# A minibinder at the strands of a DUF1653 domain

The starting design is a 74-residue minibinder that lays its third and fourth strands against its target, a DUF1653 domain-containing protein. All structures and binding effects here are computed rather than measured, and they may be mistaken.

Target sequence: MQPAAGIYRHYKGQRYRVLGTAQHSETMEPLVVYQALYGDFGLWVRPATMFCETVELDGEPLPRFALEQAETTPADDHTASVADREDPQR

Starting design: GTYYRAEVVNDPKSPYYELLVYEGDSDTPTRVEFEKEFFKEDPDVILRIYYEDGEVIAKFRLTEKDGVLTAERV

Here is the predicted structure of the unmutated complex.
């Protein structure tokens, strides 16, 4: 299962844009390519299963990344100023 | 550990750059596609590969200049 392109909200509050997918060459595992919409606006690749999984926050199940806007917009504001985080998406 | 290297494929007819990421001695790359339009605003960006245990296992600096994308392991 591949997540739709678009703007997603991480359960810790930060936004990301899913840019596309990749495939792990040996396992054939699908990977998701996405961009942080904060900080250095860096690109990330992680397994699609981890991207799509459910996590628990304060006893409540939430998607790790929740789709907020399906891809119909070229780009949102990338100048968001949020506190630095070493690993905000863990 | 495993090491990674990357090659860039630029088909001028495609709206995508294709990054081929090789793991260790494998000759079968992971293919990652990036819209060329992305680099118009962000021509110098760090790509972090984030695997199942939550660790960043490889980082590449992607730099687009004069229609050429390069990837450098960092």

The binder's fourth strand pairs with a target strand, with backbone hydrogen bonds running from Ile46, Arg48 and Tyr50 to the target's Leu43 and Val45. Arg48 also forms a salt bridge with target Asp40, and several binder side chains gather around target Trp44. Alongside, the binder's Val32, Phe34 and Phe38 cover a largely nonpolar patch that includes target Leu19, Ala22, Val33 and Leu43. The start of the third strand and the loop before it meet a more polar stretch of the target, from Gln23 to Glu26.

Each design is compared with the working design, which is the best so far and initially the starting one.

## 1. D42N

The predicted effect of D42N is favorable for binding. Asp42, in a binder loop, only grazes target Gln35, whereas Asn42 forms a hydrogen bond with it. A neutral amide can both donate and accept hydrogen bonds and is easier to draw out of water than a carboxylate, which probably makes it the better partner for glutamine. The substitution is carried forward.

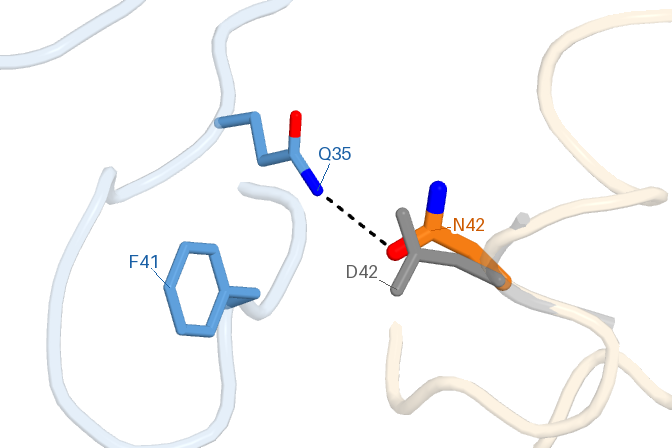
D42N is shown near target Gln35 and Phe41, with the old side chain gray, the new one orange and the target's residues blue. Each close-up shows one of several predicted models, with close polar atoms joined by dashes; the text goes by what most predictions agree on, which may be fewer bonds.

## 2. T30W

When T30W is introduced into the working design, predicted binding declines. Thr30, on the binder's third strand, rests against target His24. The tryptophan variant cannot be placed on the target with confidence, so its contacts are unknown, although the indole may simply be too large for the site. Thr30 stays.

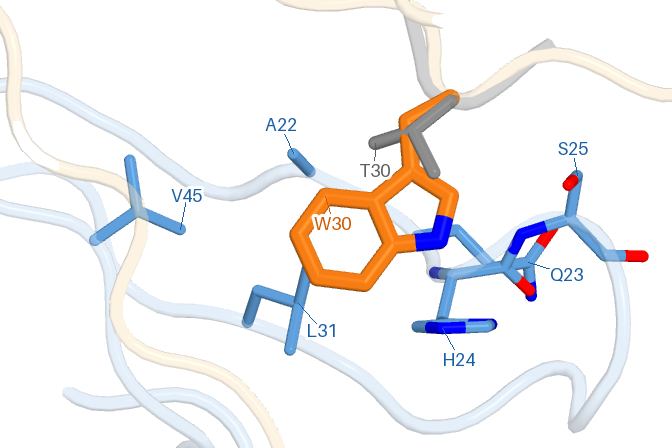
The T30W variant is laid onto the earlier design's pose, near target Ala22 to Ser25, Leu31 and Val45.

## 3. P29Y

P29Y on the binder sends predicted binding far above that of the working design. Pro29, in the third strand, hardly reaches target Ser25. Tyr29 lies against that serine and makes backbone hydrogen bonds with it, while elsewhere binder Tyr51 gains contact with target Leu31. Tyrosine suits a strand much better than proline does, and it may help this segment settle against the target loop. The substitution joins the working design.

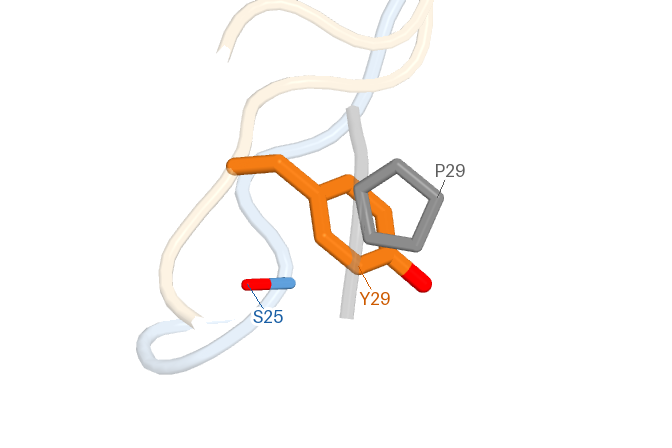
P29Y is shown beside target Ser25.

## 4. Y51F

The computed effect of Y51F is neutral for binding. In the working design, Tyr51 of the fourth strand touches target His24 and Leu31, and Phe51 keeps only the leucine contact. The ring against Leu31 therefore seems to matter more than the hydroxyl. Tyr51 is retained.

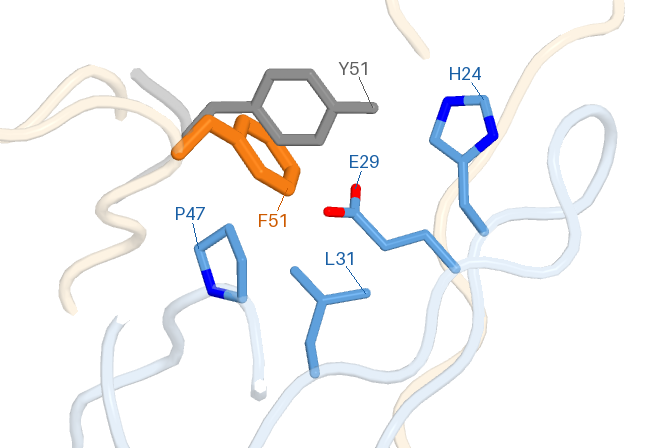
Y51F is shown with target His24, Glu29, Leu31 and Pro47.

## 5. R48M

With R48M in the working design, modelled binding weakens. Methionine preserves this fourth-strand position's backbone hydrogen bonds to target Leu43 and Val45, and it still lies against Trp44. Being uncharged, it gives up the salt bridge to target Asp40, the likely source of the loss. Arg48 stays.

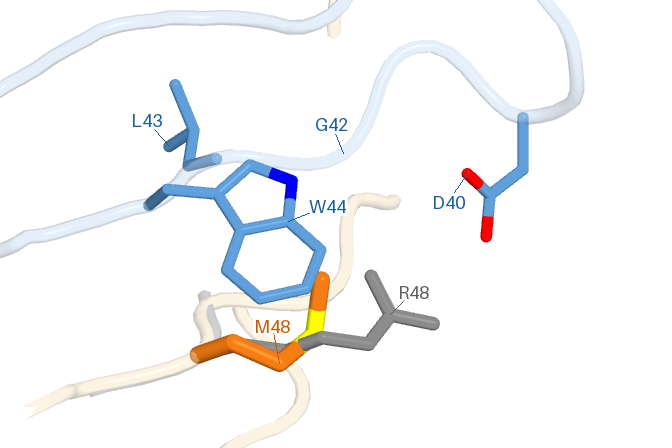
R48M is shown with target Asp40, Gly42, Leu43 and Trp44.

## 6. T28R

T28R leaves predicted binding about level with the working design. Thr28, in a binder loop, touches target Glu26 and hydrogen-bonds to it. Arg28 makes a salt bridge with that glutamate and also leans on target His24. The cost of ordering and desolvating a long charged side chain may cancel what the ion pair offers. The substitution is not adopted.

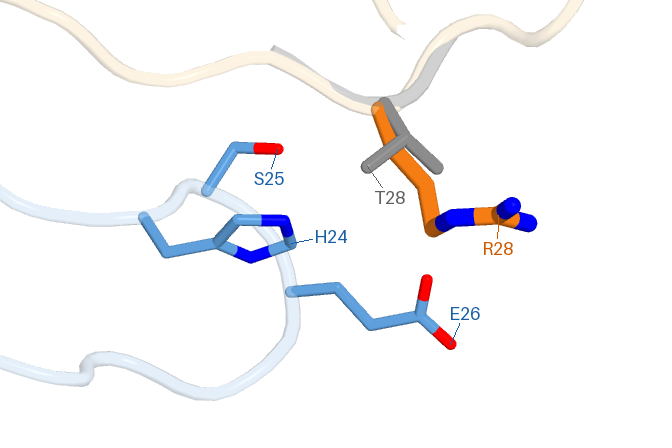
T28R is shown beside target His24, Ser25 and Glu26.

## 7. T30I

The substitution T30I is predicted to favor binding. Binder Thr30 now only skims target Ala22, Gln23, His24 and Leu31, whereas Ile30 fits against Leu31. Isoleucine keeps the β-branched shape that suits a strand and offers the leucine a wholly nonpolar surface. This apparently outweighs the accompanying loss of a hydrogen bond between binder Glu23 and target His24. Ile30 is carried forward.

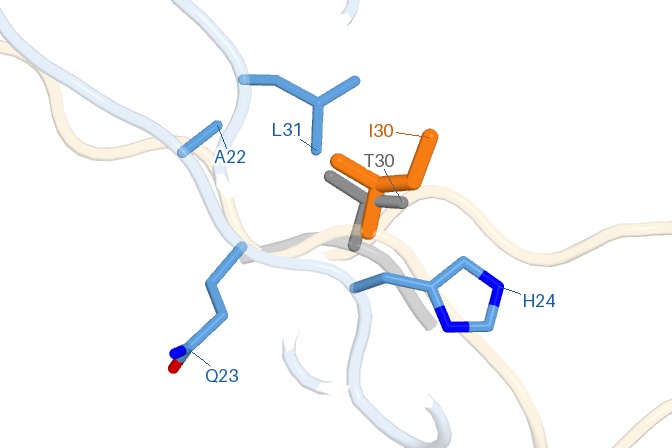
T30I is shown among target Ala22, Gln23, His24 and Leu31.

## 8. Y29P

When Y29P returns proline to the binder's third strand, predicted binding falls steeply. The close fit against target Ser25 disappears, although the backbone hydrogen bonds to it persist in this model. Those bonds alone thus seem unable to account for tyrosine's advantage, and its side-chain contact and strand preference are likelier causes. Tyr29 remains.

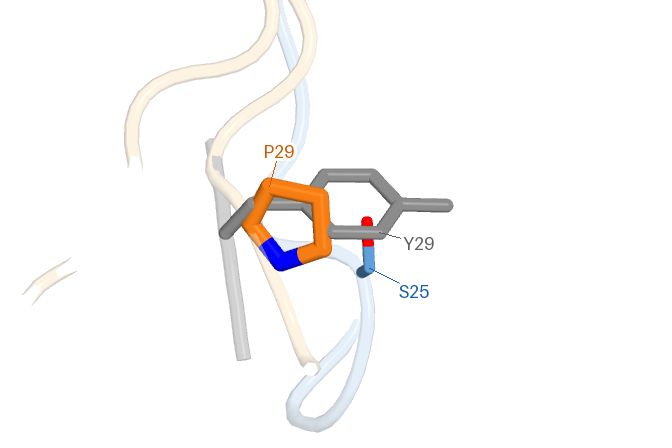
Y29P is shown next to target Ser25.

## 9. T28R

T28R, now on a binder carrying Ile30, leaves computed binding essentially flat. Here Thr28 already touches target His24 and hydrogen-bonds to Glu26. Arginine contacts both and replaces the hydrogen bond with a salt bridge, apparently an even exchange. The working design keeps Thr28.

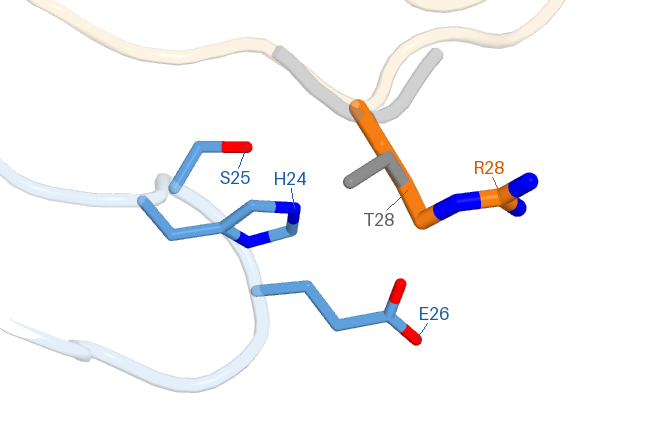
T28R is shown with target His24, Ser25 and Glu26.

## 10. Y29Q

The expected effect of Y29Q is unfavorable for binding. Like tyrosine, binder Gln29 lies against target Ser25 and makes backbone hydrogen bonds with it, so the contacts do not explain the decline. The loss is smaller than with proline, an order consistent with the three residues' general preferences for strands. Tyr29 is kept.

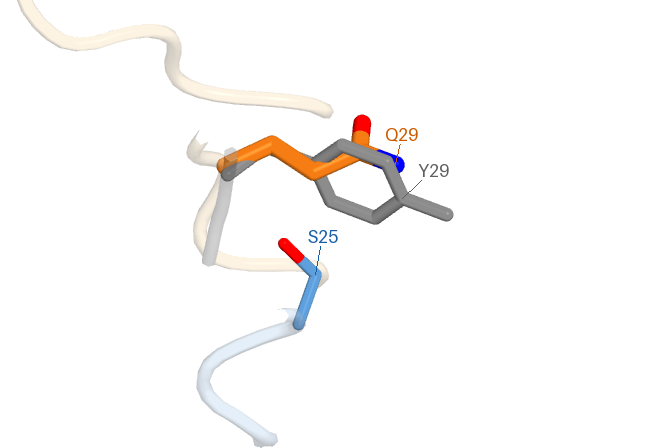
Y29Q is shown alongside target Ser25.

## 11. E52D

When E52D enters the working design, predicted binding holds steady. Glu52, in the loop after the binder's fourth strand, merely brushes target Met50, and the shorter aspartate has no lasting contact with the target. There appears to be little interaction here to lose. Glu52 stays.

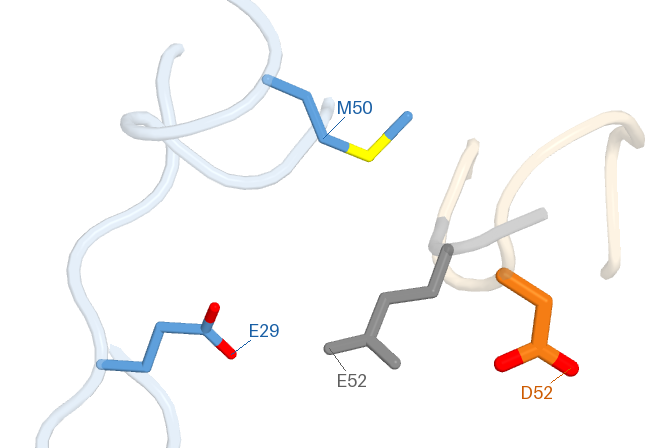
E52D is shown near target Glu29 and Met50.

## 12. R48V

R48V on the binder lowers predicted binding relative to the working design. Valine maintains the backbone pairing with target Leu43 and Val45 and the contact with Trp44, but it cannot form the salt bridge to Asp40. Binder Val56 also loses its contact with Trp44. As with methionine, the missing charge is a plausible cause, and Arg48 is retained.

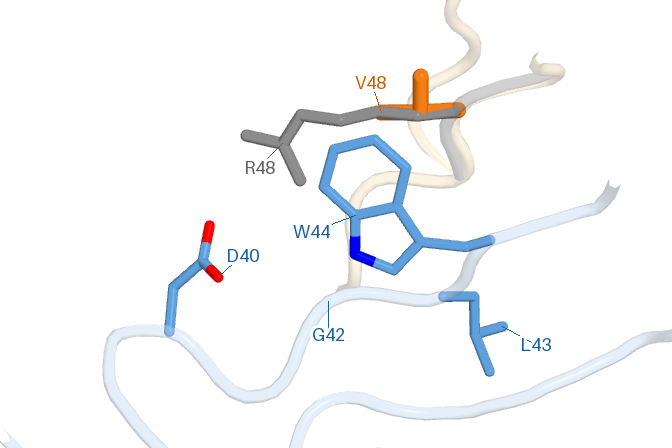
R48V is shown among target Asp40, Gly42, Leu43 and Trp44.

## 13. V32A

The modelled effect of V32A on binding is neutral. Val32, on the binder's third strand, sits against target Ala22 and Val33, while alanine makes only glancing contact with these and Thr21. The looser fit carries no evident penalty, perhaps because binder Phe34 also covers Val33. The working design keeps Val32.

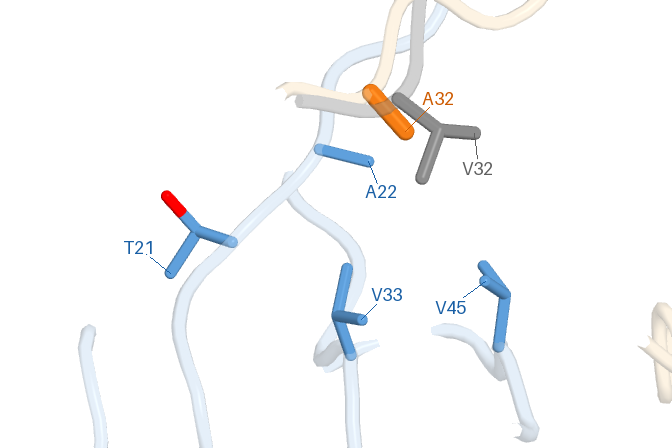
V32A is shown with target Thr21, Ala22, Val33 and Val45.

## 14. I30H

When I30H is made in the working design, predicted binding drops sharply. Binder His30 still meets target Leu31 and also touches His24, so lost contact is not the explanation. More likely, a polar, flat ring is poorly suited to a site that accommodates a branched aliphatic group. Ile30 stays.

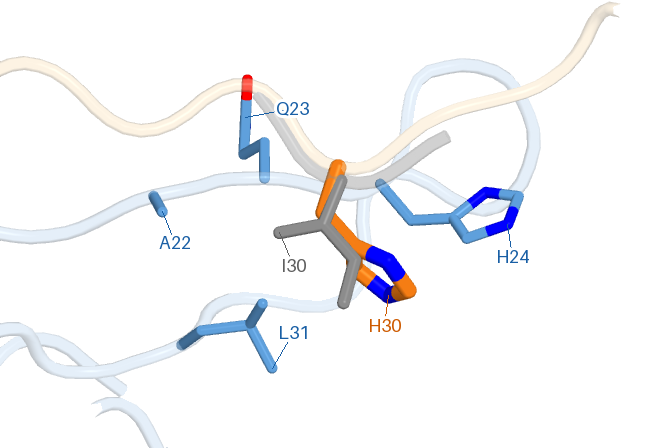
I30H is shown with target Ala22, Gln23, His24 and Leu31.

## 15. R48E

R48E takes computed binding below that of the working design. The backbone bonds to target Leu43 and Val45 and the contact with Trp44 survive, but the salt bridge is gone and a negative charge now lies near target Asp40. Methionine, valine and glutamate all lose this ion pair and all fare worse, which points to it as arginine's main advantage. The substitution is set aside.

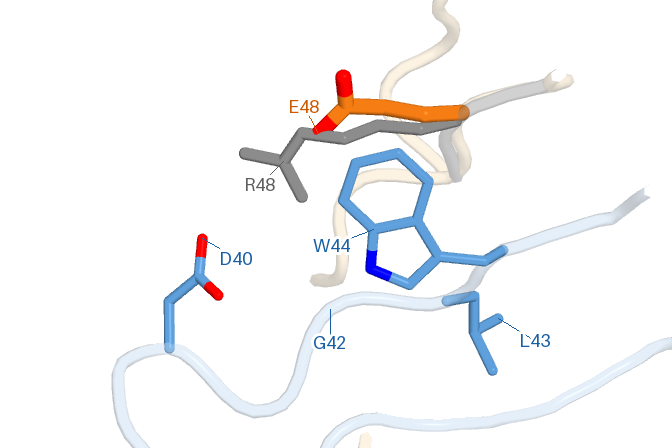
R48E is shown near target Asp40, Gly42, Leu43 and Trp44.

## 16. E52R

The substitution E52R is predicted to be neutral for binding. The binder's loop residue trades a faint contact with target Met50 for a salt bridge with target Glu29. As at position 28, competition from water and the flexibility of arginine may leave little net benefit. Glu52 is retained.

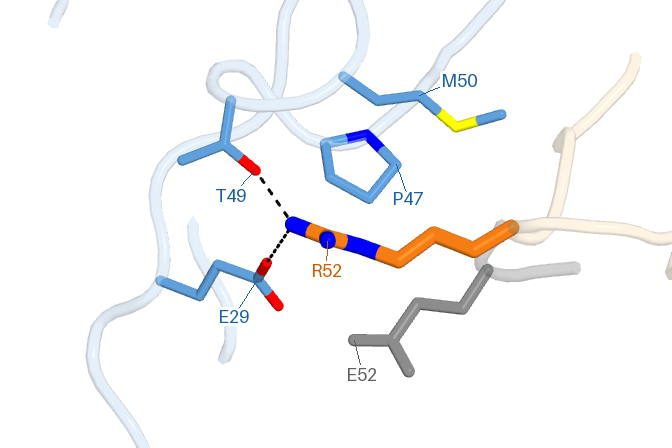
E52R is shown with target Glu29, Pro47, Thr49 and Met50.

## The resulting design

The best design of the series carries D42N, P29Y and T30I. It is predicted to bind far better than the starting design, and its interface is modelled with confidence.

Final sequence: GTYYRAEVVNDPKSPYYELLVYEGDSDTYIRVEFEKEFFKENPDVILRIYYEDGEVIAKFRLTEKDGVLTAERV

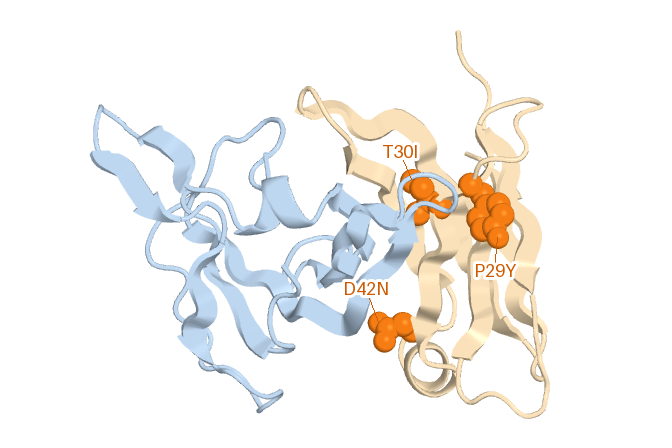
The whole final complex is shown with the target pale blue, the binder pale orange and the side chains changed by P29Y, T30I and D42N as orange spheres.

## What the target asks of a binder

The predictions favor a binder that pairs its backbone with two stretches of the target. Binder positions 46, 48 and 50 bond to target Leu43 and Val45, while positions 29 and 31 bond to Ser25 and Gln23. Around this frame, the binder's Phe34, Phe38, Leu47 and Tyr50 cover the target surface around Val33, Leu43 and Trp44, although their individual contributions are untested.

The favored binder side chains are tyrosine at 29 against target Ser25, a branched nonpolar isoleucine at 30 against Leu31, a neutral amide at 42 for Gln35, and arginine at 48 for Asp40. Position 51 accepts either tyrosine or phenylalanine, position 32 tolerates alanine, and new salt bridges from loop positions 28 and 52 bring no clear predicted gain.

The predictions weigh most heavily against proline at 29 and histidine at 30. They also disfavor glutamine at 29, tryptophan at 30, aspartate at 42, and a nonpolar or acidic replacement for Arg48.